# Nanobody swaps against a FIMAH domain-containing protein

A lone tryptophan stands out on a helical face of the FIMAH domain-containing protein from Acrocarpospora corrugata, among aliphatic and charged side chains. This protein is the target, and the binder is a nanobody.

Target sequence: MQTVQTVKFSLWTSTDEISALIDRFKAERKLTPAAAVKLQVRSARVMVSEDKGRERDKKKIVKKLERFVEAVNDPKIVSDAQIKATLLRDANALIVENGGTPEN

Starting binder: DVQLQASGGGSVQAGGSLRLSCVASQNVLDNFIVGWYRQVPGSQRERVALIVGGDGTTAGSVEGRFTISRDNAKNSIYLQMNNLKPEDSAVYYCRAWPLDDYWGQGTQVTVSS

The predicted pose of the binder on its target:
Amino acid sequence: MQTVQTVKFSLWTSTDEISALIDRFKAERKLTPAAAVKLQVRSARVMVSEDKGRERDKKKIVKKLERFVEAVNDPKIVSDAQIKATLLRDANALIVENGGTPEN
Amino acid sequence: DVQLQASGGGSVQAGGSLRLSCVASQNVLDNFIVGWYRQVPGSQRERVALIVGGDGTTAGSVEGRFTISRDNAKNSIYLQMNNLKPEDSAVYYCRAWPLDDYWGQGTQVTVSS
């Protein structure tokens, strides 16, 4: 069973769940391997800041999430509108959680 | 052909230490991310540690008790686990991704109280 039941919606709030979505989209051939690499490296850099983070690291987390969003918004990396919307929704939720301003 | 082989698991009393090793048979560690996951039966794999671009980190769930390291000359990734707790009991898997996606076969860690 996935990590999320309807009562437990953790996929919504963690960078690990974003990473799992990228793996899934790659396996479904909705992302190319090159696109998956670009997105996964950026999500992993968010994880590094999150794992080290206290209050001071929230700015770094937001900056790294913004770089992830920048890649999602690049049509050469993500051309499918539904995949873009899904990844943006989750990334922007994490930006807000860390005190940032969401982007389109 | 098997690309990653994990070892170093075993049984240990709570408070003890173990060092897991993951040896690549070829230069498969040229992927950008290497890491360790663990899995308890009935659950999904949980990320424990990763290295990306020379930066290593461990997940909050291990509370700073684990350290990941990499030795490129030996094509190896390590997980040093200190102050082990029964909650750390799981099968531990190494992973190298995302260019290709390689998983080790797992090594069992059992921590008794």
């Amino acid at each position: 069973m996935q990590t999320v039941q309807t009562v437990k919606f953790s996929l919504w709030t963690s960078t690990d769940e974003i990473s799992a979505l990228i793996d899934r989209f790659k396996a479904e051939r909705k992302l190319t391997p090159a696109a998956a690499v670009k997105l996964q490296v950026r999500s992993a850099r968010v994880m590094v800041s999150e794992d080290k983070g206290r209050e001071r690291d929230k700015k770094k987390i937001v900056k790294k999430l913004e770089r992830f969003v920048e890649a999602v918004n690049d049509p050469k990396i993500v051309s499918d509108a539904q995949i873009k919307a899904t990844l943006l929704r989750d990334a922007n939720a994490l930006i807000v959680e860390n005190g940032g301003t969401p982007e389109n | 052909d098997v690309q990653l082989q994990a070892s170093g698991g075993g049984s240990v009393q709570a408070g003890g230490s173990l060092r897991l090793s993951c040896v690549a048979s070829q230069n498969v560690l040229d992927n950008f991310i290497v890491g360790w996951y663990r899995q308890v039966p009935g659950s999904q794999r949980e990320r424990v540690a990763l290295i990306v671009g020379g930066d290593g980190t461990t997940a909050g769930s291990v509370e700073g008790r684990f350290t990941i390291s990499r030795d490129n000359a030996k094509n190896s990734i390590y997980l040093q686990m200190n102050n082990l707790k029964p909650e750390d009991s799981a099968v531990y898997y190494c992973r190298a991704w995302p260019l290709d996606d390689y998983w080790g076969q797992g090594t069992q860690v059992t921590v008794s109280s």

All structures and outcomes here are computed, with no experiment behind them. Each variant is built on and compared with the current lead, the best design so far. Numbering runs sequentially along each chain, with no antibody scheme, and residues belong to the binder unless marked as the target's.

Initially, CDR1 rests on target V37 and Q40, while CDR2 covers target A44, M47 and V48. Framework R47 forms salt bridges with target D16 and D51, and R95 in CDR3 with target D23.

## Variant 1: G56→Y

G56→Y is predicted to leave the binder holding the target more tightly, and it becomes the current lead. In CDR2, glycine grazes target K52, and tyrosine adds only a brush with target V48. However, T57 gains packing and a hydrogen bond with target M47, and W97 bonds to target D23. Replacing flexible glycine may help indirectly by steadying the loop.

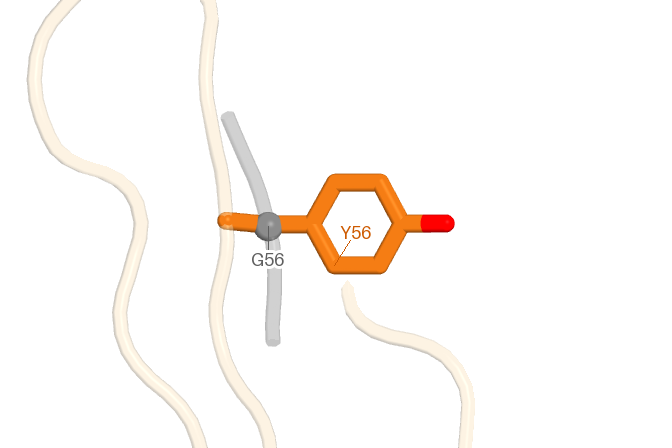
G56→Y, with the old residue gray and the new orange; target residues, blue in close-ups, are too distant to appear here. These views use one predicted model apiece and draw its polar contacts as dashes; some don't hold up in repeat predictions, and the text doesn't count them.

## Variant 2: I33→V, T57→S, W97→T, P98→F

With I33→V, T57→S, W97→T and P98→F, estimated affinity is far below the current lead's. The pose shifts, V33 in CDR1 trades target Q40 for A44, and S57 loses target M47. CDR3 gives up hydrogen bonds to target D23 and K26. No single swap can be blamed.

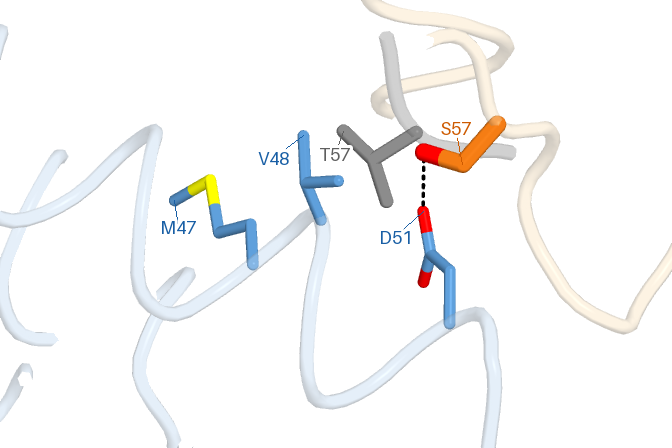
T57→S beside target M47, V48 and D51.

## Variant 3: I33→V, Y56→T, T58→L, L99→N

Our model suggests that I33→V, Y56→T, T58→L and L99→N together hinder recognition. In CDR3, polar N99 keeps the backbone hydrogen bond to target K26 but loses leucine's packing against target P33 and V37. The binder also shifts, parting T57 from target M47, so both loops may contribute.

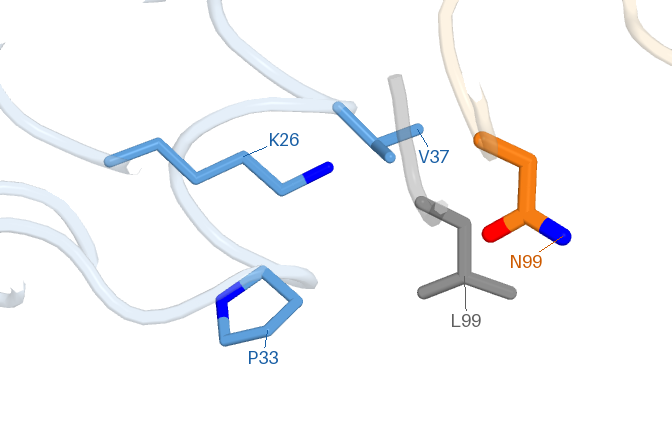
L99→N near target K26, P33 and V37.

## Variant 4: D55→E, Y56→F, R95→D, L99→I

The variant with D55→E, Y56→F, R95→D and L99→I behaves as a severely compromised binder in the model. No reliable pose emerges, so its contacts are unknown. In the current lead, D55 pairs with target R45 and R95 with target D23. An acid at 95 plausibly turns that second attraction into repulsion.

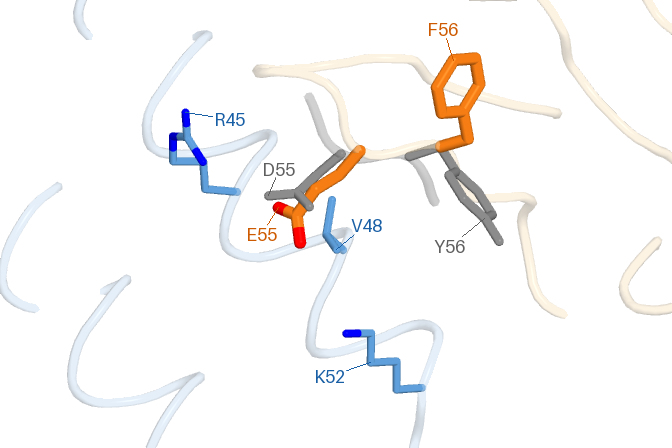
D55→E and Y56→F with target R45, V48 and K52.

## Variant 5: T57→I, L99→S

T57→I with L99→S is expected to loosen binding. Isoleucine lacks threonine's hydroxyl and loses the hydrogen bonds to target M47 and D51, while small S99 leaves target P33 and V37. The shifted pose brings R47 to target W12 and T15, apparently without repaying those losses.

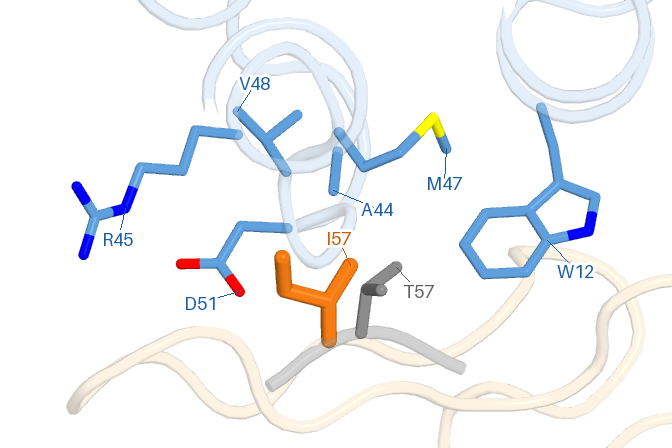
T57→I among target W12, M47, V48 and D51.

## Variant 6: L50→I, L99→G

Affinity with L50→I and L99→G is estimated to be lower than the current lead's. Position 50 in CDR2 makes only light contact either way. Glycine preserves the backbone bond to target K26 but has no side chain to cover target P33 and V37, which seems the likelier cost.

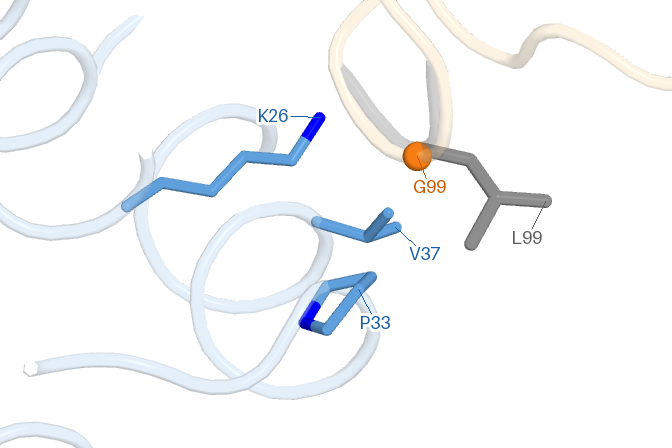
L99→G near target K26, P33 and V37.

## Variant 7: T57→K

Our model suggests that T57→K hinders recognition. The long lysine reaches target W12 and bonds to the backbone of target S49, giving up threonine's bonds to target M47 and D51. As the binder moves, R47 gains target W12 and T15, but W97 and L99 lose their bonds to target D23 and K26. The new contacts may come at CDR3's expense.

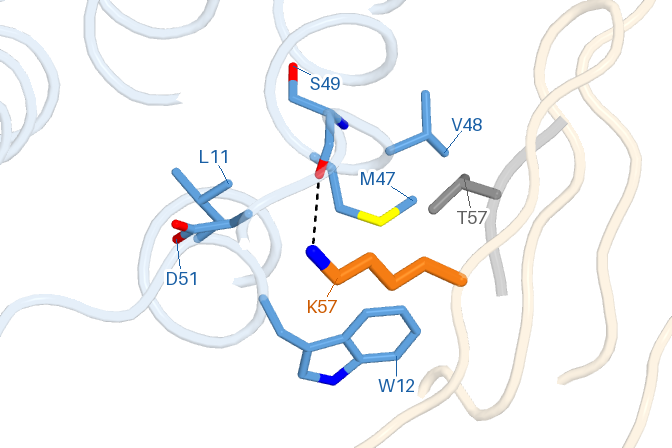
T57→K among target W12, M47, V48, S49 and D51.

## Variant 8: T58→L

Variant T58→L is modelled as a compromised binder. This CDR2 position goes from skimming target D51 to bonding with it through the backbone. Elsewhere, I33 leaves target Q40, and W97 and P98 lose bonds to target D23 and K26, which seems to outweigh the local gain.

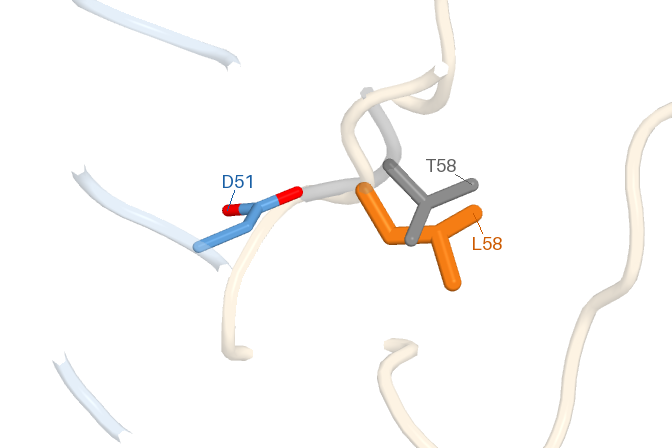
T58→L beside target D51.

## Variant 9: T58→N, P98→S

T58→N with P98→S is predicted to weaken binding. N58, like threonine, only brushes target D51. Serine loses proline's packing against target V37 and Q40 and its backbone bond to target K26, and W97 releases target D23. Without the rigid ring, CDR3 may sit less securely.

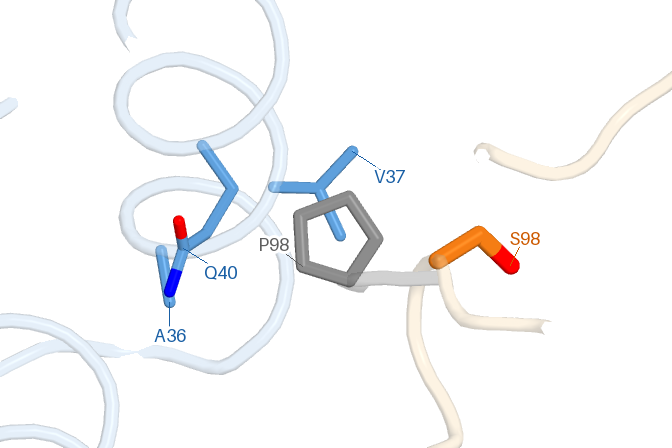
P98→S with target A36, V37 and Q40.

## Variant 10: T57→I, L99→G

For T57→I with L99→G, computed affinity falls far below the current lead's. I57 lies against target A44, M47 and V48 without threonine's hydrogen bonds, and G99 loses leucine's packing. The pose changes and I33, V52 and W97 each lose a contact, suggesting that the disturbance spreads across all three loops.

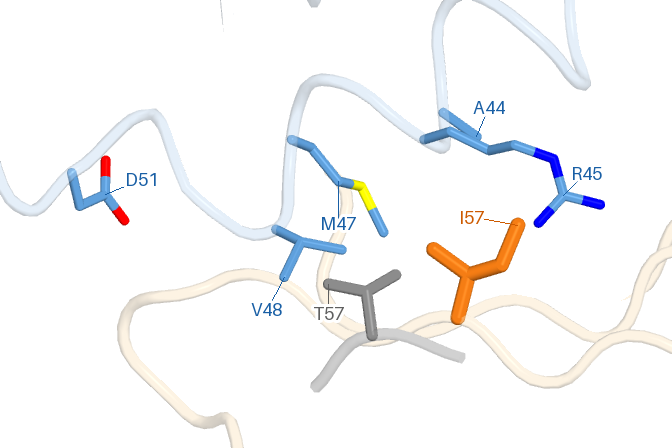
T57→I among target A44, M47, V48 and D51.

## Variant 11: R95→E, L99→I

Our model suggests that R95→E with L99→I greatly hinders recognition, and it cannot place the binder reliably. Again an acid replaces the arginine paired with target D23. Repulsion is a reasonable inference, although both charge reversals come with L99→I, so neither is isolated.

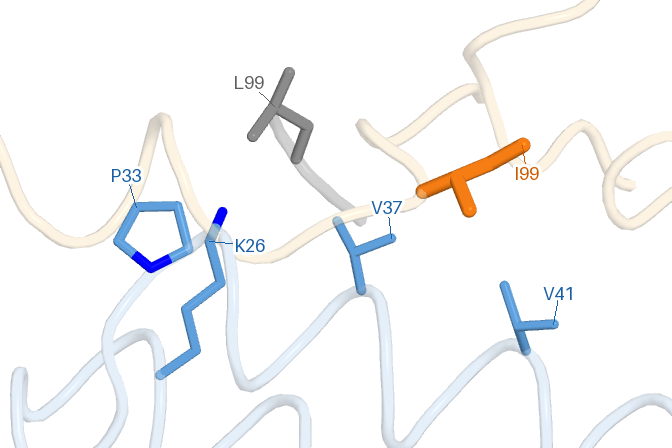
L99→I, laid onto the current lead's pose, near target K26, P33, V37 and V41.

## Variant 12: W97→F

Variant W97→F is predicted to bind about as well as the current lead, which stays in place. Phenylalanine retains the packing against target Q40 but has no ring NH to bond with target D23. That bond appears dispensable here, so its loss alone is unlikely to explain earlier setbacks.

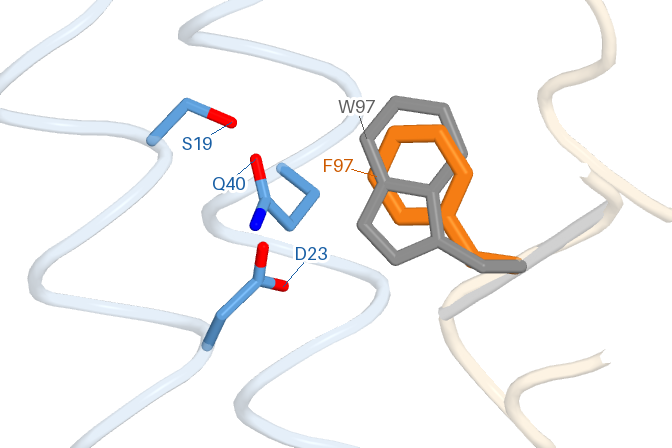
W97→F with target S19, D23 and Q40.

## Variant 13: T57→Y, A59→K

T57→Y with A59→K is expected to loosen binding greatly. Tyrosine keeps target V48 and D51 but loses target M47, perhaps because its ring fits poorly. Nearby in CDR2, K59 finds no steady partner where alanine grazes target D51.

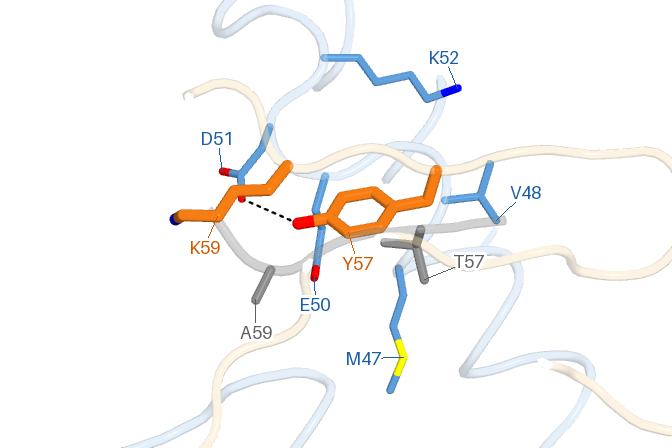
T57→Y and A59→K near target M47, V48, E50, D51 and K52.

## Variant 14: T57→K, T58→Y, P98→L, D100→E

With T57→K, T58→Y, P98→L and D100→E, estimated affinity is below the current lead's. K57 and R47 reach target W12 in a shifted pose, but the lysine makes no hydrogen bonds. L98 loses proline's firm contacts, Y58 merely skims the surface and E100 has no steady partner. A looser CDR3 may again be part of the cost.

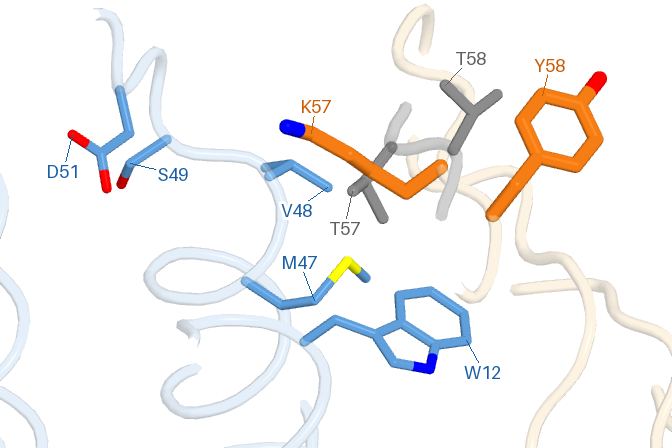
T57→K and T58→Y with target W12, M47, V48, S49 and D51.

## Variant 15: I33→V, T57→K, W97→F, L99→D

Our model suggests that I33→V, T57→K, W97→F and L99→D together enhance recognition, and all four enter the current lead. In a shifted pose, K57 lies against target W12, M47 and V48 and bonds to the backbones of target M47 and S49. Lysine suits this spot, offering a nonpolar stem and a tip that donates hydrogen bonds. R47 also engages target W12 and T15.

V33 trades target Q40 for A44. F97 picks up target V37 as P98 and D99 ease off it and lose their bonds to target K26. Since T57→K alone is unfavorable in the model and W97→F neutral, the gain seems to depend on the combination.

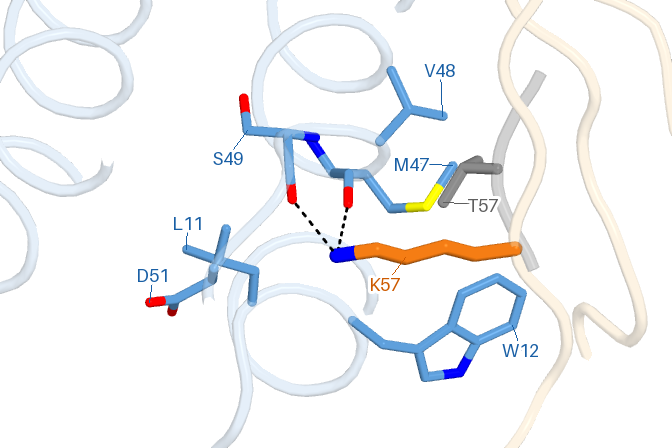
T57→K among target L11, W12, M47, V48 and S49.

## Variant 16: T58→L

On this background, variant T58→L is modelled as a severely compromised binder. Either residue only grazes target W12, but R47 loses its hydrogen bonds to target W12 and T15, and K57 its bond to target M47. As before, leucine seems to act by unsettling other contacts.

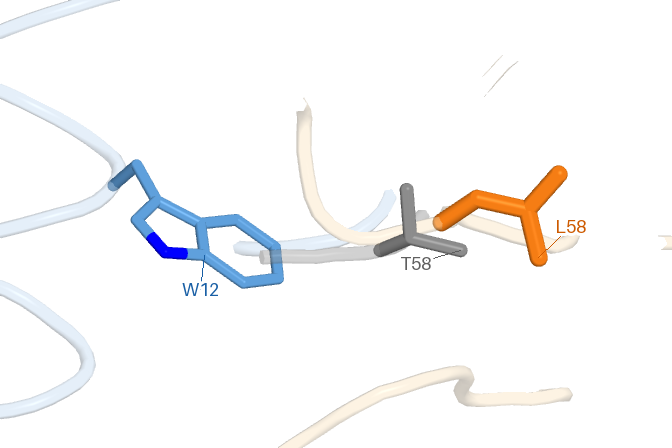
T58→L beside target W12.

## Variant 17: P98→F, D100→E

P98→F with D100→E is predicted to tighten binding, and both join the current lead. F98 extends proline's light touch on target V37 to target V41 and R45, while E100 keeps only a brush with target V37. The benefit may come through F97, which gains target V41 and A44 as V33 leaves the former. Neither swap is isolated.

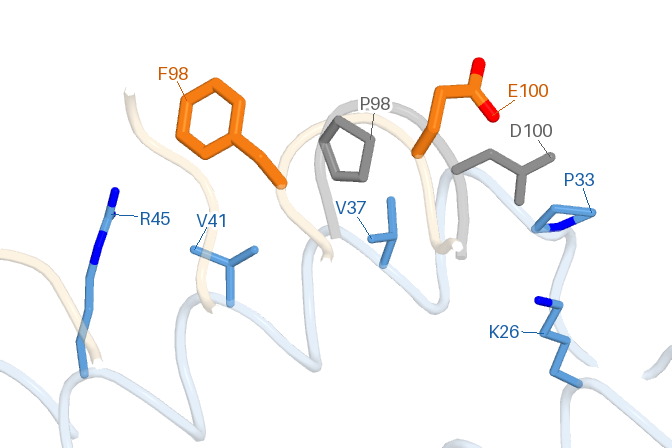
P98→F and D100→E with target K26, P33, V37, V41 and R45.

## Variant 18: K57→P

Estimated affinity with K57→P is far below the current lead's. Proline has neither lysine's reach nor a hydrogen bond donor, and every steady contact at 57 disappears. The binder shifts, and R47 leaves target W12 and T15 for target M47 and D51.

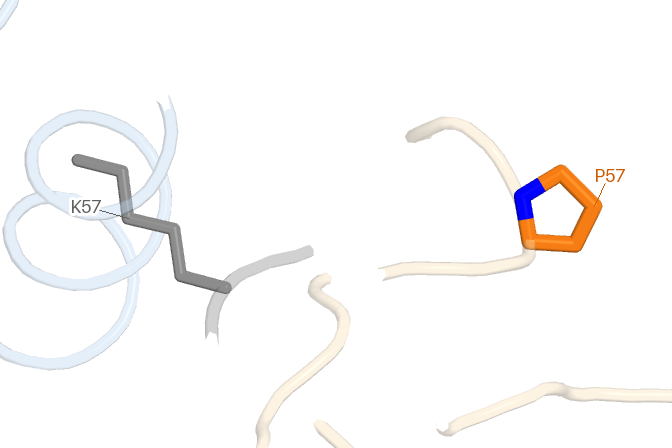
K57→P, with the old binder laid onto the new pose and no target residue near enough to draw.

## The final design

Variant 17 is the best overall and is predicted to bind far better than the start. It carries I33→V, G56→Y, T57→K, W97→F, P98→F, L99→D and D100→E.

Final binder: DVQLQASGGGSVQAGGSLRLSCVASQNVLDNFVVGWYRQVPGSQRERVALIVGGDYKTAGSVEGRFTISRDNAKNSIYLQMNNLKPEDSAVYYCRAFFDEDYWGQGTQVTVSS

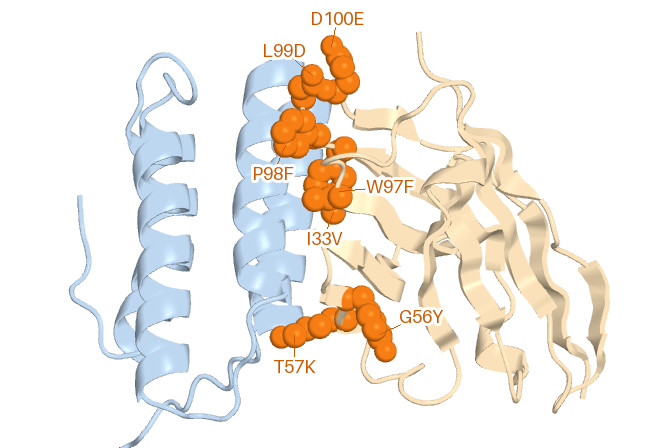
The final complex, with the target pale blue, the binder pale orange and side chains changed from the start as orange spheres.

## What this target wants

The predictions favor long, positive side chains at three positions. R47 pairs with target D16 and bonds to target W12 and T15, R95 pairs with target D23, and K57 spans target W12, M47, V48 and S49. The lysine is favored only with suitable accompanying swaps.

They also favor nonpolar cover for the helix from target V37 to V48, supplied by aromatic F97 and aliphatic V33, L50 and V52. Aromatics at 56 and 98 make little contact and may help indirectly.

The predictions argue against proline at 57 and leucine at 58 and, less certainly, against an acid at 95. Shedding packing at 98 or 99 accompanies a gain only where F97 takes over target V37, so each new contact is best weighed against those it displaces.